Substitutions in a three-helix face and C-terminal tail against an N-acetyltransferase domain

The target is an N-acetyltransferase domain-containing protein from Betaproteobacteria, and the surface at issue poses a mixed chemical problem. One side is helical and rich in aromatic side chains, but it also carries lysine and arginine. The other side is built from strands, again with exposed aromatics, and is bordered by a loop where basic and acidic residues sit close together. A binder has to cover the greasy parts without burying a charge that has no partner, and it has to put each of its own charges near the right neighbor. The binder here is an 82-residue helical minibinder. Everything below is computed: both the structures and the effect of each sequence change are inferred from a structure prediction model's confidence in the interface, and nothing has been measured.

Target sequence: MALELVYEIKKATQDDCLSIAKIHVLSWQYAYCDLLPSDYLAQLSVEKREATWRNALNTGSSQVLVAQSGDGLLGFISFAPCRDEDAASDQAEIWSLYVSPAHWSAGVGLALYCAAKALIQEQGFKALSLWVLAGNQRALQFYTKAGFTPDLSKTFELAGVELQELRLVQGIA

Starting binder sequence: SLEERAAELLEKAIRDGALDVFQANQALALLKFGLREGAEAVARDVAEDYPEFGFSEEEKEEFVERLLRVLERRGYREVRID

A model of the two together, with the target as the first chain:
Amino acid sequence: MALELVYEIKKATQDDCLSIAKIHVLSWQYAYCDLLPSDYLAQLSVEKREATWRNALNTGSSQVLVAQSGDGLLGFISFAPCRDEDAASDQAEIWSLYVSPAHWSAGVGLALYCAAKALIQEQGFKALSLWVLAGNQRALQFYTKAGFTPDLSKTFELAGVELQELRLVQGIA
Amino acid sequence: SLEERAAELLEKAIRDGALDVFQANQALALLKFGLREGAEAVARDVAEDYPEFGFSEEEKEEFVERLLRVLERRGYREVRID
Repeated sequence: MALELVYEIKKATQDDCLSIAKIHVLSWQYAYCDLLPSDYLAQLSVEKREATWRNALNTGSSQVLVAQSGDGLLGFISFAPCRDEDAASDQAEIWSLYVSPAHWSAGVGLALYCAAKALIQEQGFKALSLWVLAGNQRALQFYTKAGFTPDLSKTFELAGVELQELRLVQGIA
Repeated sequence: SLEERAAELLEKAIRDGALDVFQANQALALLKFGLREGAEAVARDVAEDYPEFGFSEEEKEEFVERLLRVLERRGYREVRID
């Protein structure tokens, strides 16, 4: 027997930004709980992230979709033209994809990704990229099955910890 | 030098939580899309939170460029799926 969660994918509005920020902070705390100091993760500000998301929507610097079930959000995805210095003008990037932990394993992440990819293709982009932590096997498996392959690795420091990220790329003509 | 002071300020601001790394990456996106005022506002707010660093108004304007170079070199990005 399959249980189906009823939700719809829609464009984010200003009214969604607080919920987006809460999911974003919680997801970072889950993603980095074994990698970054606990006091650093505890200090992450929902308020600062909410303001940043409001700015992103106001400026149109990124496109954001949400998965909404009733009056609650299950997750969100953001995308825009690729930020990387070596990107062609027809390359897009997924900037964020997060699902509320309460609704993991319900297929929400795949639905958000597929909806975003369709819009990215409709908008004329020919390639898609994203960055993911090297140790995030769940995300790596997902994007590998979706047709991404790694092409670049970088390290960065956050809160005194050195982290490695991989860029994954895919042609989407 | 200004670059050394900017790097020290960036490290302190991130460590203290005065600058969120997602906020910094949004500032870089604003610059790429020609919305410089928003990125400069972020850098100015950080400099104002740390007056002991003594940035002049001219130095605050250049801080955005230094912040973005440091962040680009470090590459703060992530994507996560459940």

In the starting model, the second helix of the binder lies against the target's helical side. Binder Phe22 sits among target His24, Arg49, Thr52 and Trp53, while binder Asp20, in the loop just before that helix, pairs with target Arg49. Farther along the helix, binder Ala29 and Phe33 reach target Trp95. The binder's C-terminal tail, residues 76 to 82, runs along the strands, and there binder Glu78 hydrogen-bonds to target Trp28 and Tyr98. This is the first working design.

It is E78F that is being evaluated first, and the resulting binder is predicted to be a far looser binder of the target than the working design. Glu78 sits in the C-terminal tail, where it both hydrogen-bonds to and packs against target Trp28 and Tyr98. With Phe there, the model no longer places the binder with confidence, so there are no new contacts to read. A likely reason is that Phe offers aromatic surface but has no carboxylate to keep the hydrogen bonds. The working design keeps Glu78.

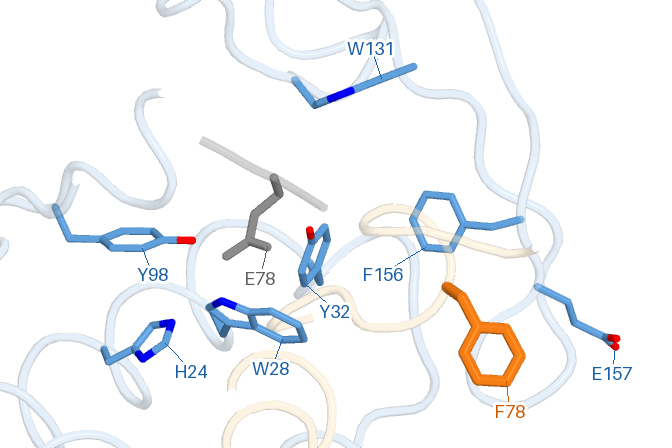
E78F, with the old side chain in gray, the new one in orange and target residues including Trp28, Tyr98 and Phe156 in blue, the mutant laid onto the earlier design's pose. Each close-up shows one of several predicted models, with close polar atoms joined by dashes; the text counts only contacts that most of the models share.

My guess is that E78L weakens binding, and the predicted loss is again large. The same tail position now carries a branched aliphatic side chain in place of the acid. Leu can still touch an aromatic ring, but it cannot hydrogen-bond to target Trp28 or Tyr98 as Glu78 does. The predicted placement of the mutant is too uncertain to say what Leu78 would touch instead. The working design is unchanged.

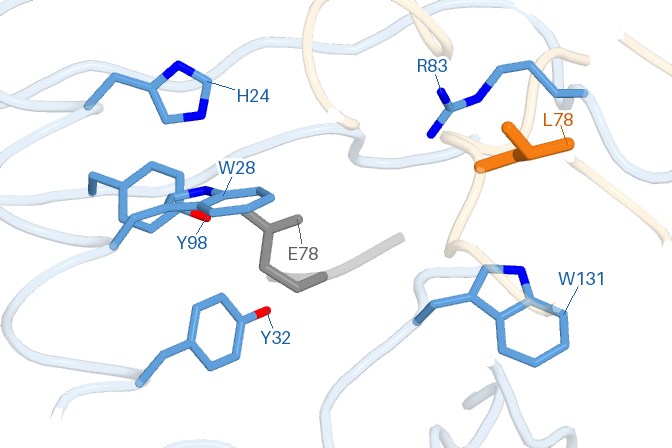
E78L laid onto the earlier design's pose, with target residues including Trp28, Arg83, Tyr98 and Trp131.

Binder with D20N: by prediction, a much weaker hit than the working design. Asp20 lies in the loop leading into the second helix, packed against target Arg49 and forming a salt bridge with it. Asn is nearly the same size and still polar, but it is neutral, so the salt bridge is not available to it. That makes the lost charge the likeliest cause, although the mutant has no reliable pose in which to check this. Asp20 stays.

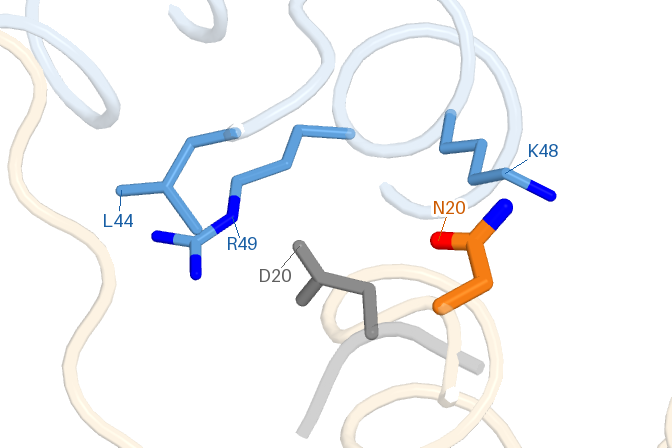
D20N laid onto the earlier design's pose, with target residues Leu44, Lys48 and Arg49.

It is E78W that is being evaluated next, and the resulting binder is predicted to be a far looser binder of the target than the working design. This returns to the tail position facing target Trp28 and Tyr98, now with the largest aromatic side chain. Trp can donate a hydrogen bond, but it has no negative charge and is much bulkier than Glu. Either difference could matter, and the model gives no trustworthy arrangement that would separate them. Glu78 is retained.

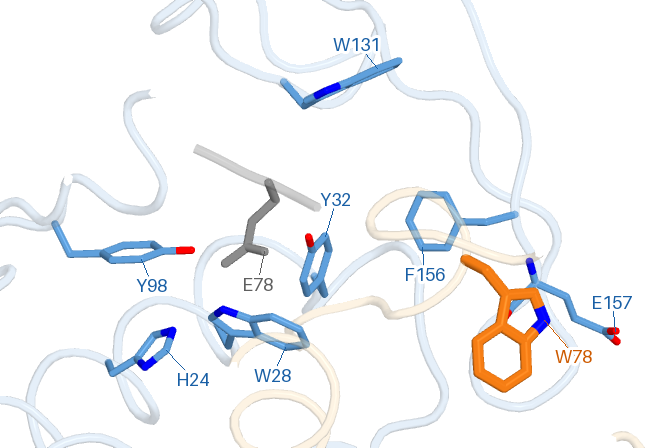
E78W laid onto the earlier design's pose, with target residues including Trp28, Tyr98, Trp131 and Phe156.

My guess is that E78I weakens binding, with a large predicted drop. Ile is compact and greasy, smaller than Trp and branched differently from Leu, yet it too lacks the acid that hydrogen-bonds to target Trp28 and Tyr98. The interface is once more predicted without confidence. Across these hydrophobic replacements, the shared feature is the missing carboxylate, which is probably more telling than the shape of any one side chain. The working design carries on with Glu78.

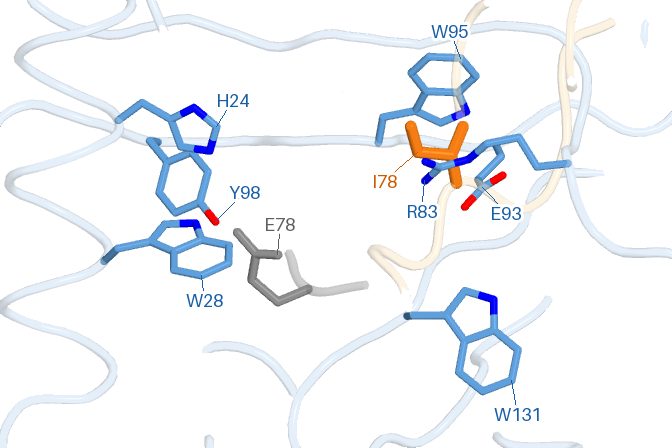
E78I laid onto the earlier design's pose, with target residues including Trp28, Arg83, Glu93, Trp95 and Tyr98.

Binder with A29S: a comparable hit to the working design, as predicted. Ala29 is on the second helix, where its small side chain rests against target Trp95. Ser keeps that contact and adds a hydrogen bond to target Arg83, but the whole pose shifts. Binder Gln26 loses its contacts with target Ala56 and Ser61, and binder Val79 moves off target Trp131. Binder Arg80 gains contact with target Trp131 and Glu165, though it also comes near target Lys154, which has the same charge. The gains and losses plausibly offset each other. The substitution is not carried forward.

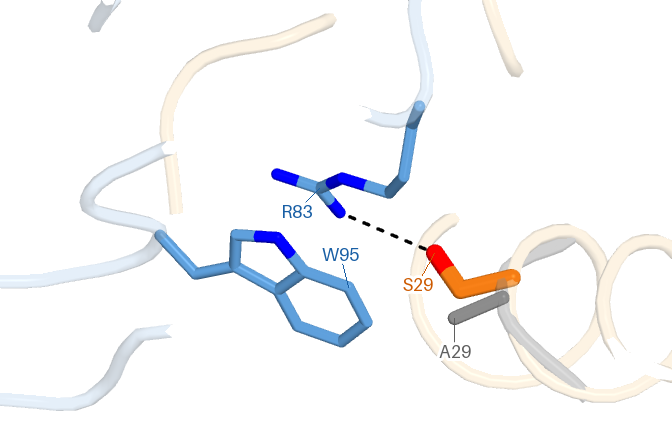
A29S on the second helix of the binder, with target residues Arg83 and Trp95.

It is E72Y that is being evaluated here, and the resulting binder is predicted to be about as tight a binder of the target as the working design. Glu72 is on the fourth helix and has no steady partner on the target. Tyr72 hydrogen-bonds to target Glu85, and binder Arg80 now forms a salt bridge with target Glu93 and hydrogen-bonds to the backbone of target Ile94 and Trp95. Only the contact between binder Val79 and target Trp131 is lost. On paper that is a net gain, and the contacts do not explain why the prediction stays level. Glu72 remains.

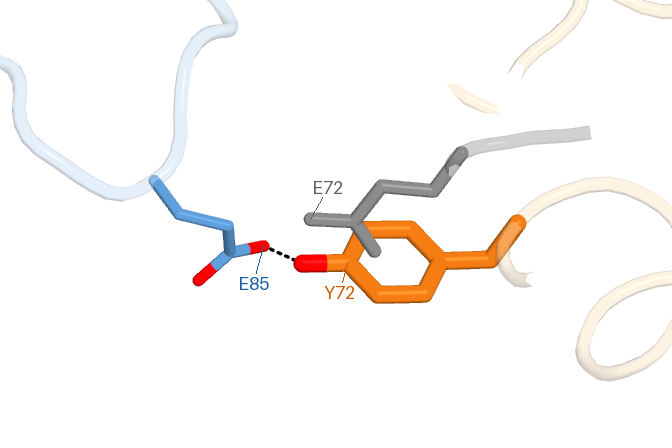
E72Y on the fourth helix of the binder, with target residue Glu85.

My guess is that E78K weakens binding, and the predicted effect is large. Unlike the earlier replacements at this position, Lys is polar and long, so it could in principle hydrogen-bond. What it changes is the sign of the charge, from negative to positive. The binder again has no dependable predicted placement, which fits the idea that this spot wants an acid and not just any polar group. Glu78 is kept.

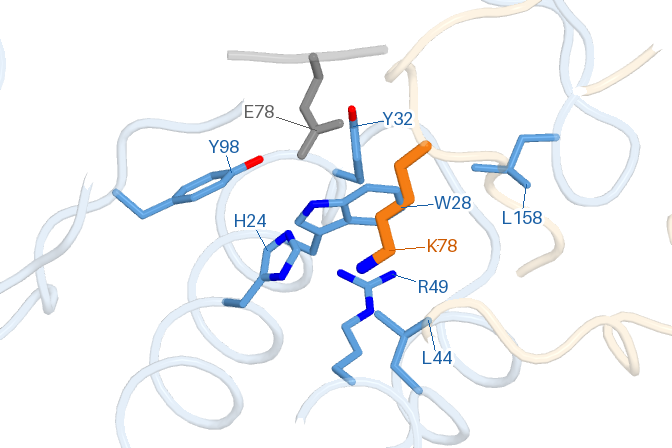
E78K laid onto the earlier design's pose, with target residues including Trp28, Arg49, Tyr98 and Leu158.

Binder with D20I: a far weaker hit than the working design, according to the prediction. This is the loop position that pairs with target Arg49. Ile removes both the charge and the polarity of Asp20, leaving a greasy side chain beside a cationic one. Asn, which kept the polarity, fared badly here as well, so the negative charge is the common loss. No confident interface is predicted for this mutant either, and Asp20 stays in place.

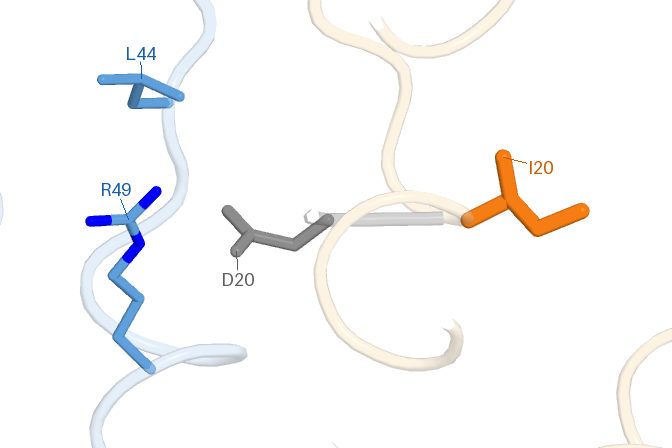
D20I laid onto the earlier design's pose, with target residues Leu44 and Arg49.

It is F22K that is being evaluated, and the resulting binder is predicted to be a far looser binder of the target than the working design. Phe22, near the start of the second helix, fills a pocket of contacts made by target His24, Arg49, Thr52 and Trp53. Lys gives up the aromatic ring and brings a positive charge close to target Arg49, so both the lost packing and the repulsion could contribute. The model does not settle on a pose that would tell them apart. Phe22 is retained.

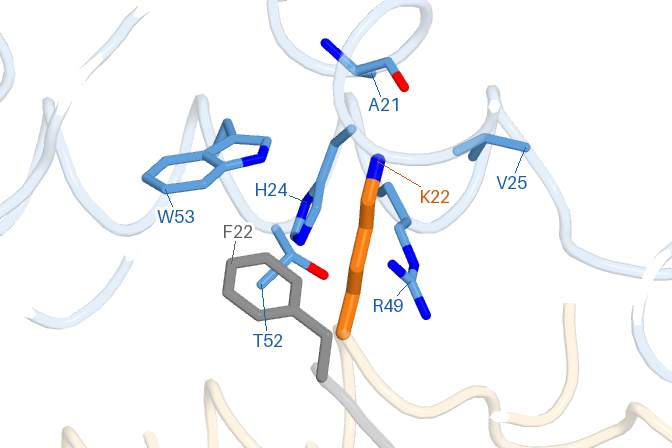
F22K laid onto the earlier design's pose, with target residues including His24, Arg49, Thr52 and Trp53.

My guess is that V79I leaves binding unchanged, since the prediction is about level with the working design. Val79 sits in the tail and packs against target Leu130 and Trp131. Ile79, one carbon larger, packs against target Phe156 and Leu158 instead. One hydrophobic contact replaces another, which would reasonably account for the even result. Val79 is kept.

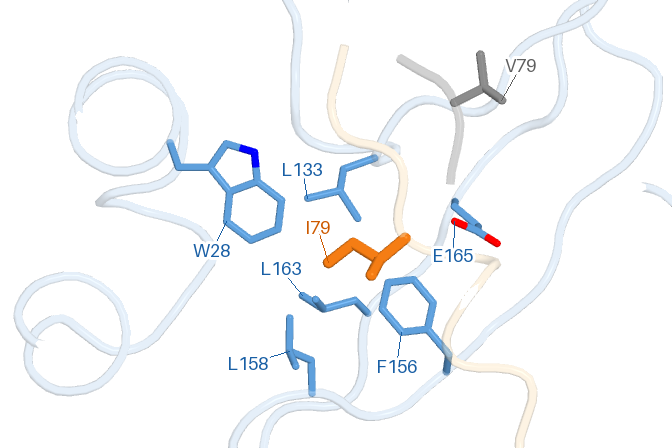
V79I, with the old binder laid onto the new pose and target residues including Trp28, Leu133, Phe156 and Leu158.

Binder with V42I: a stronger hit than the working design, in the model's estimate, by a plain margin. Val42 is on the third helix and has no steady contact with the target. Ile42 adds a single carbon and packs against target Asn55, on the target's helical side. The extra reach is probably what makes the contact possible, and no other change in contacts stands out. V42I is carried forward, and the working design now has Ile42.

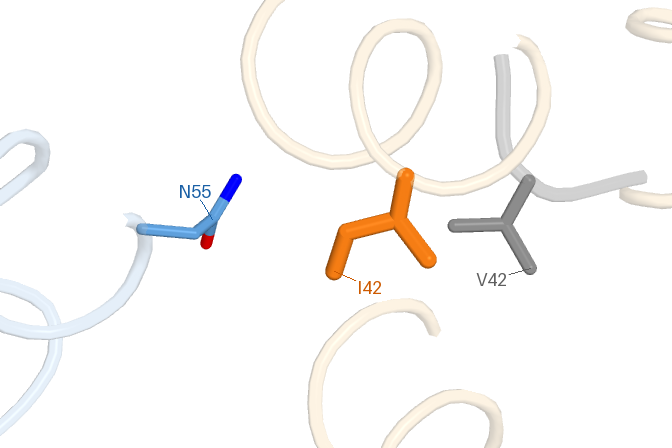
V42I on the third helix of the binder, with target residue Asn55.

It is Y76K that is being evaluated on top of V42I, and the resulting binder is predicted to be a far tighter binder of the target than the working design. Tyr76 opens the C-terminal tail. It touched target Phe156 in the starting model but has no steady contact in the current one. Lys76 itself only grazes target Glu85, an oppositely charged neighbor. The larger differences are farther along the tail: binder Arg80 packs against target Lys154, and the backbones of binder Arg80 and Ile81 both hydrogen-bond to target Glu165. The gain may therefore come mostly from how the tail settles, though why Lys76 would favor this is not clear from the contacts. Y76K is carried forward alongside V42I.

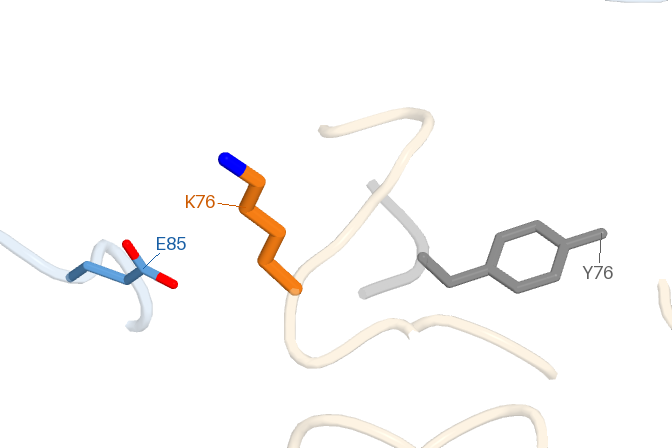
Y76K at the start of the binder's tail, with the old binder laid onto the new pose and target residue Glu85.

My guess is that V79P leaves binding unchanged, with a predicted result close to that of the working design. In this background, Val79 packs against target Phe156, and Pro79 does the same. The backbone of binder Asp82 gains a hydrogen bond to target Tyr98. Against that, the backbone of binder Ala18 loses its hydrogen bond to target Lys48, binder Val21 leaves target Leu158, and binder Arg80 leaves target Lys154. Keeping the hydrophobic contact may be enough to hold the prediction level. Val79 stays.

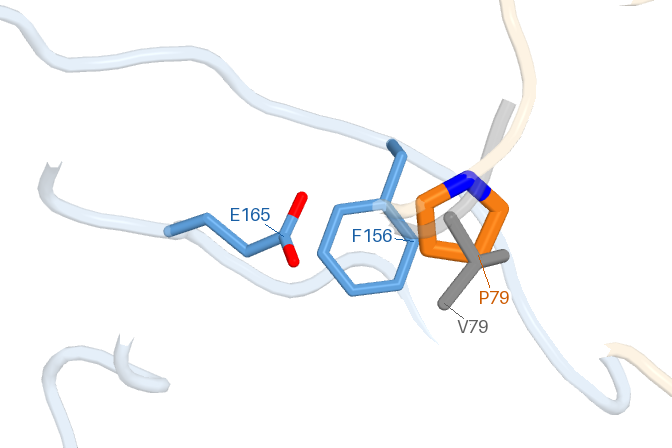
V79P in the tail of the binder, with target residues Phe156 and Glu165.

Binder with V21T: a comparable hit to the working design, again by prediction. Val21 begins the second helix and packs against target Trp28 and Leu158. Thr is similar in size but more polar, and it makes only light contact with target Trp28, Tyr40, Arg49 and Leu158. Binder Lys32 also loses its contact with target Arg83, which costs little if two positive charges were involved. Val21 is kept.

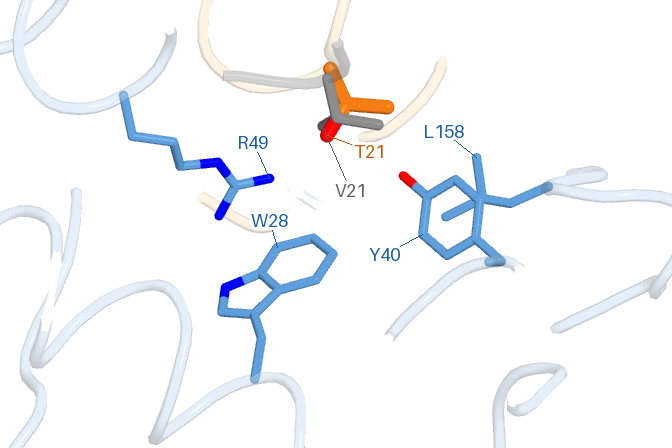
V21T at the start of the second helix of the binder, with target residues Trp28, Tyr40, Arg49 and Leu158.

The best design overall is the starting binder with V42I/Y76K, and it is predicted to be far better than the start.

Final binder sequence: SLEERAAELLEKAIRDGALDVFQANQALALLKFGLREGAEAIARDVAEDYPEFGFSEEEKEEFVERLLRVLERRGKREVRID

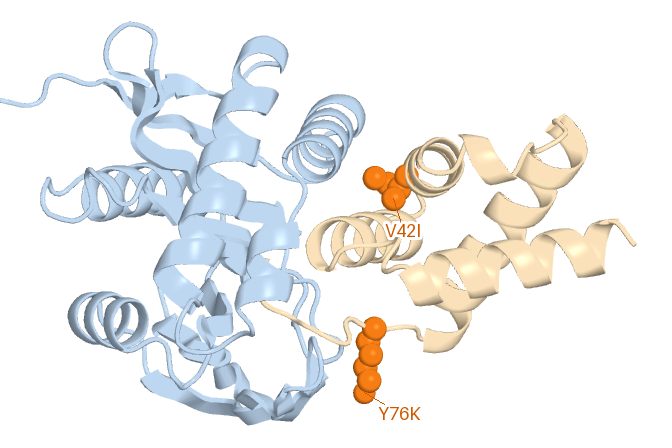
The whole final complex, with the target in pale blue, the binder in pale orange and the side chains that differ from the start shown as orange spheres.

What the predictions favor at this site is a binder that matches charge precisely at a few points and is greasy between them. Position 20 wants an acid facing target Arg49, since both a neutral polar and a greasy replacement are predicted to cost a great deal. Position 22 favors an aromatic side chain among target His24, Arg49, Thr52 and Trp53, and a positive charge there is best avoided. Position 78 favors Glu over every aromatic, aliphatic or basic side chain tried. Those tests were all made in the starting background, however, and Glu78 has no listed contact in the final model, so its role there is less certain.

Other positions are more forgiving. Position 79 needs something hydrophobic but tolerates Val, Ile or Pro, and positions 21 and 29 accept a small polar side chain with little predicted change. Position 42 rewards enough aliphatic length to reach target Asn55. Position 76 favors Lys over Tyr once Ile42 is present, perhaps because of how the tail then lies. In the final model that tail does much of the work: binder Arg77 pairs with target Asp84 and Glu93, Arg80 with Glu165, and Asp82 with Arg83, while Ile81 packs among target Trp28, Tyr32 and Trp131. Those tail residues were never varied, so their importance is inferred from contacts alone.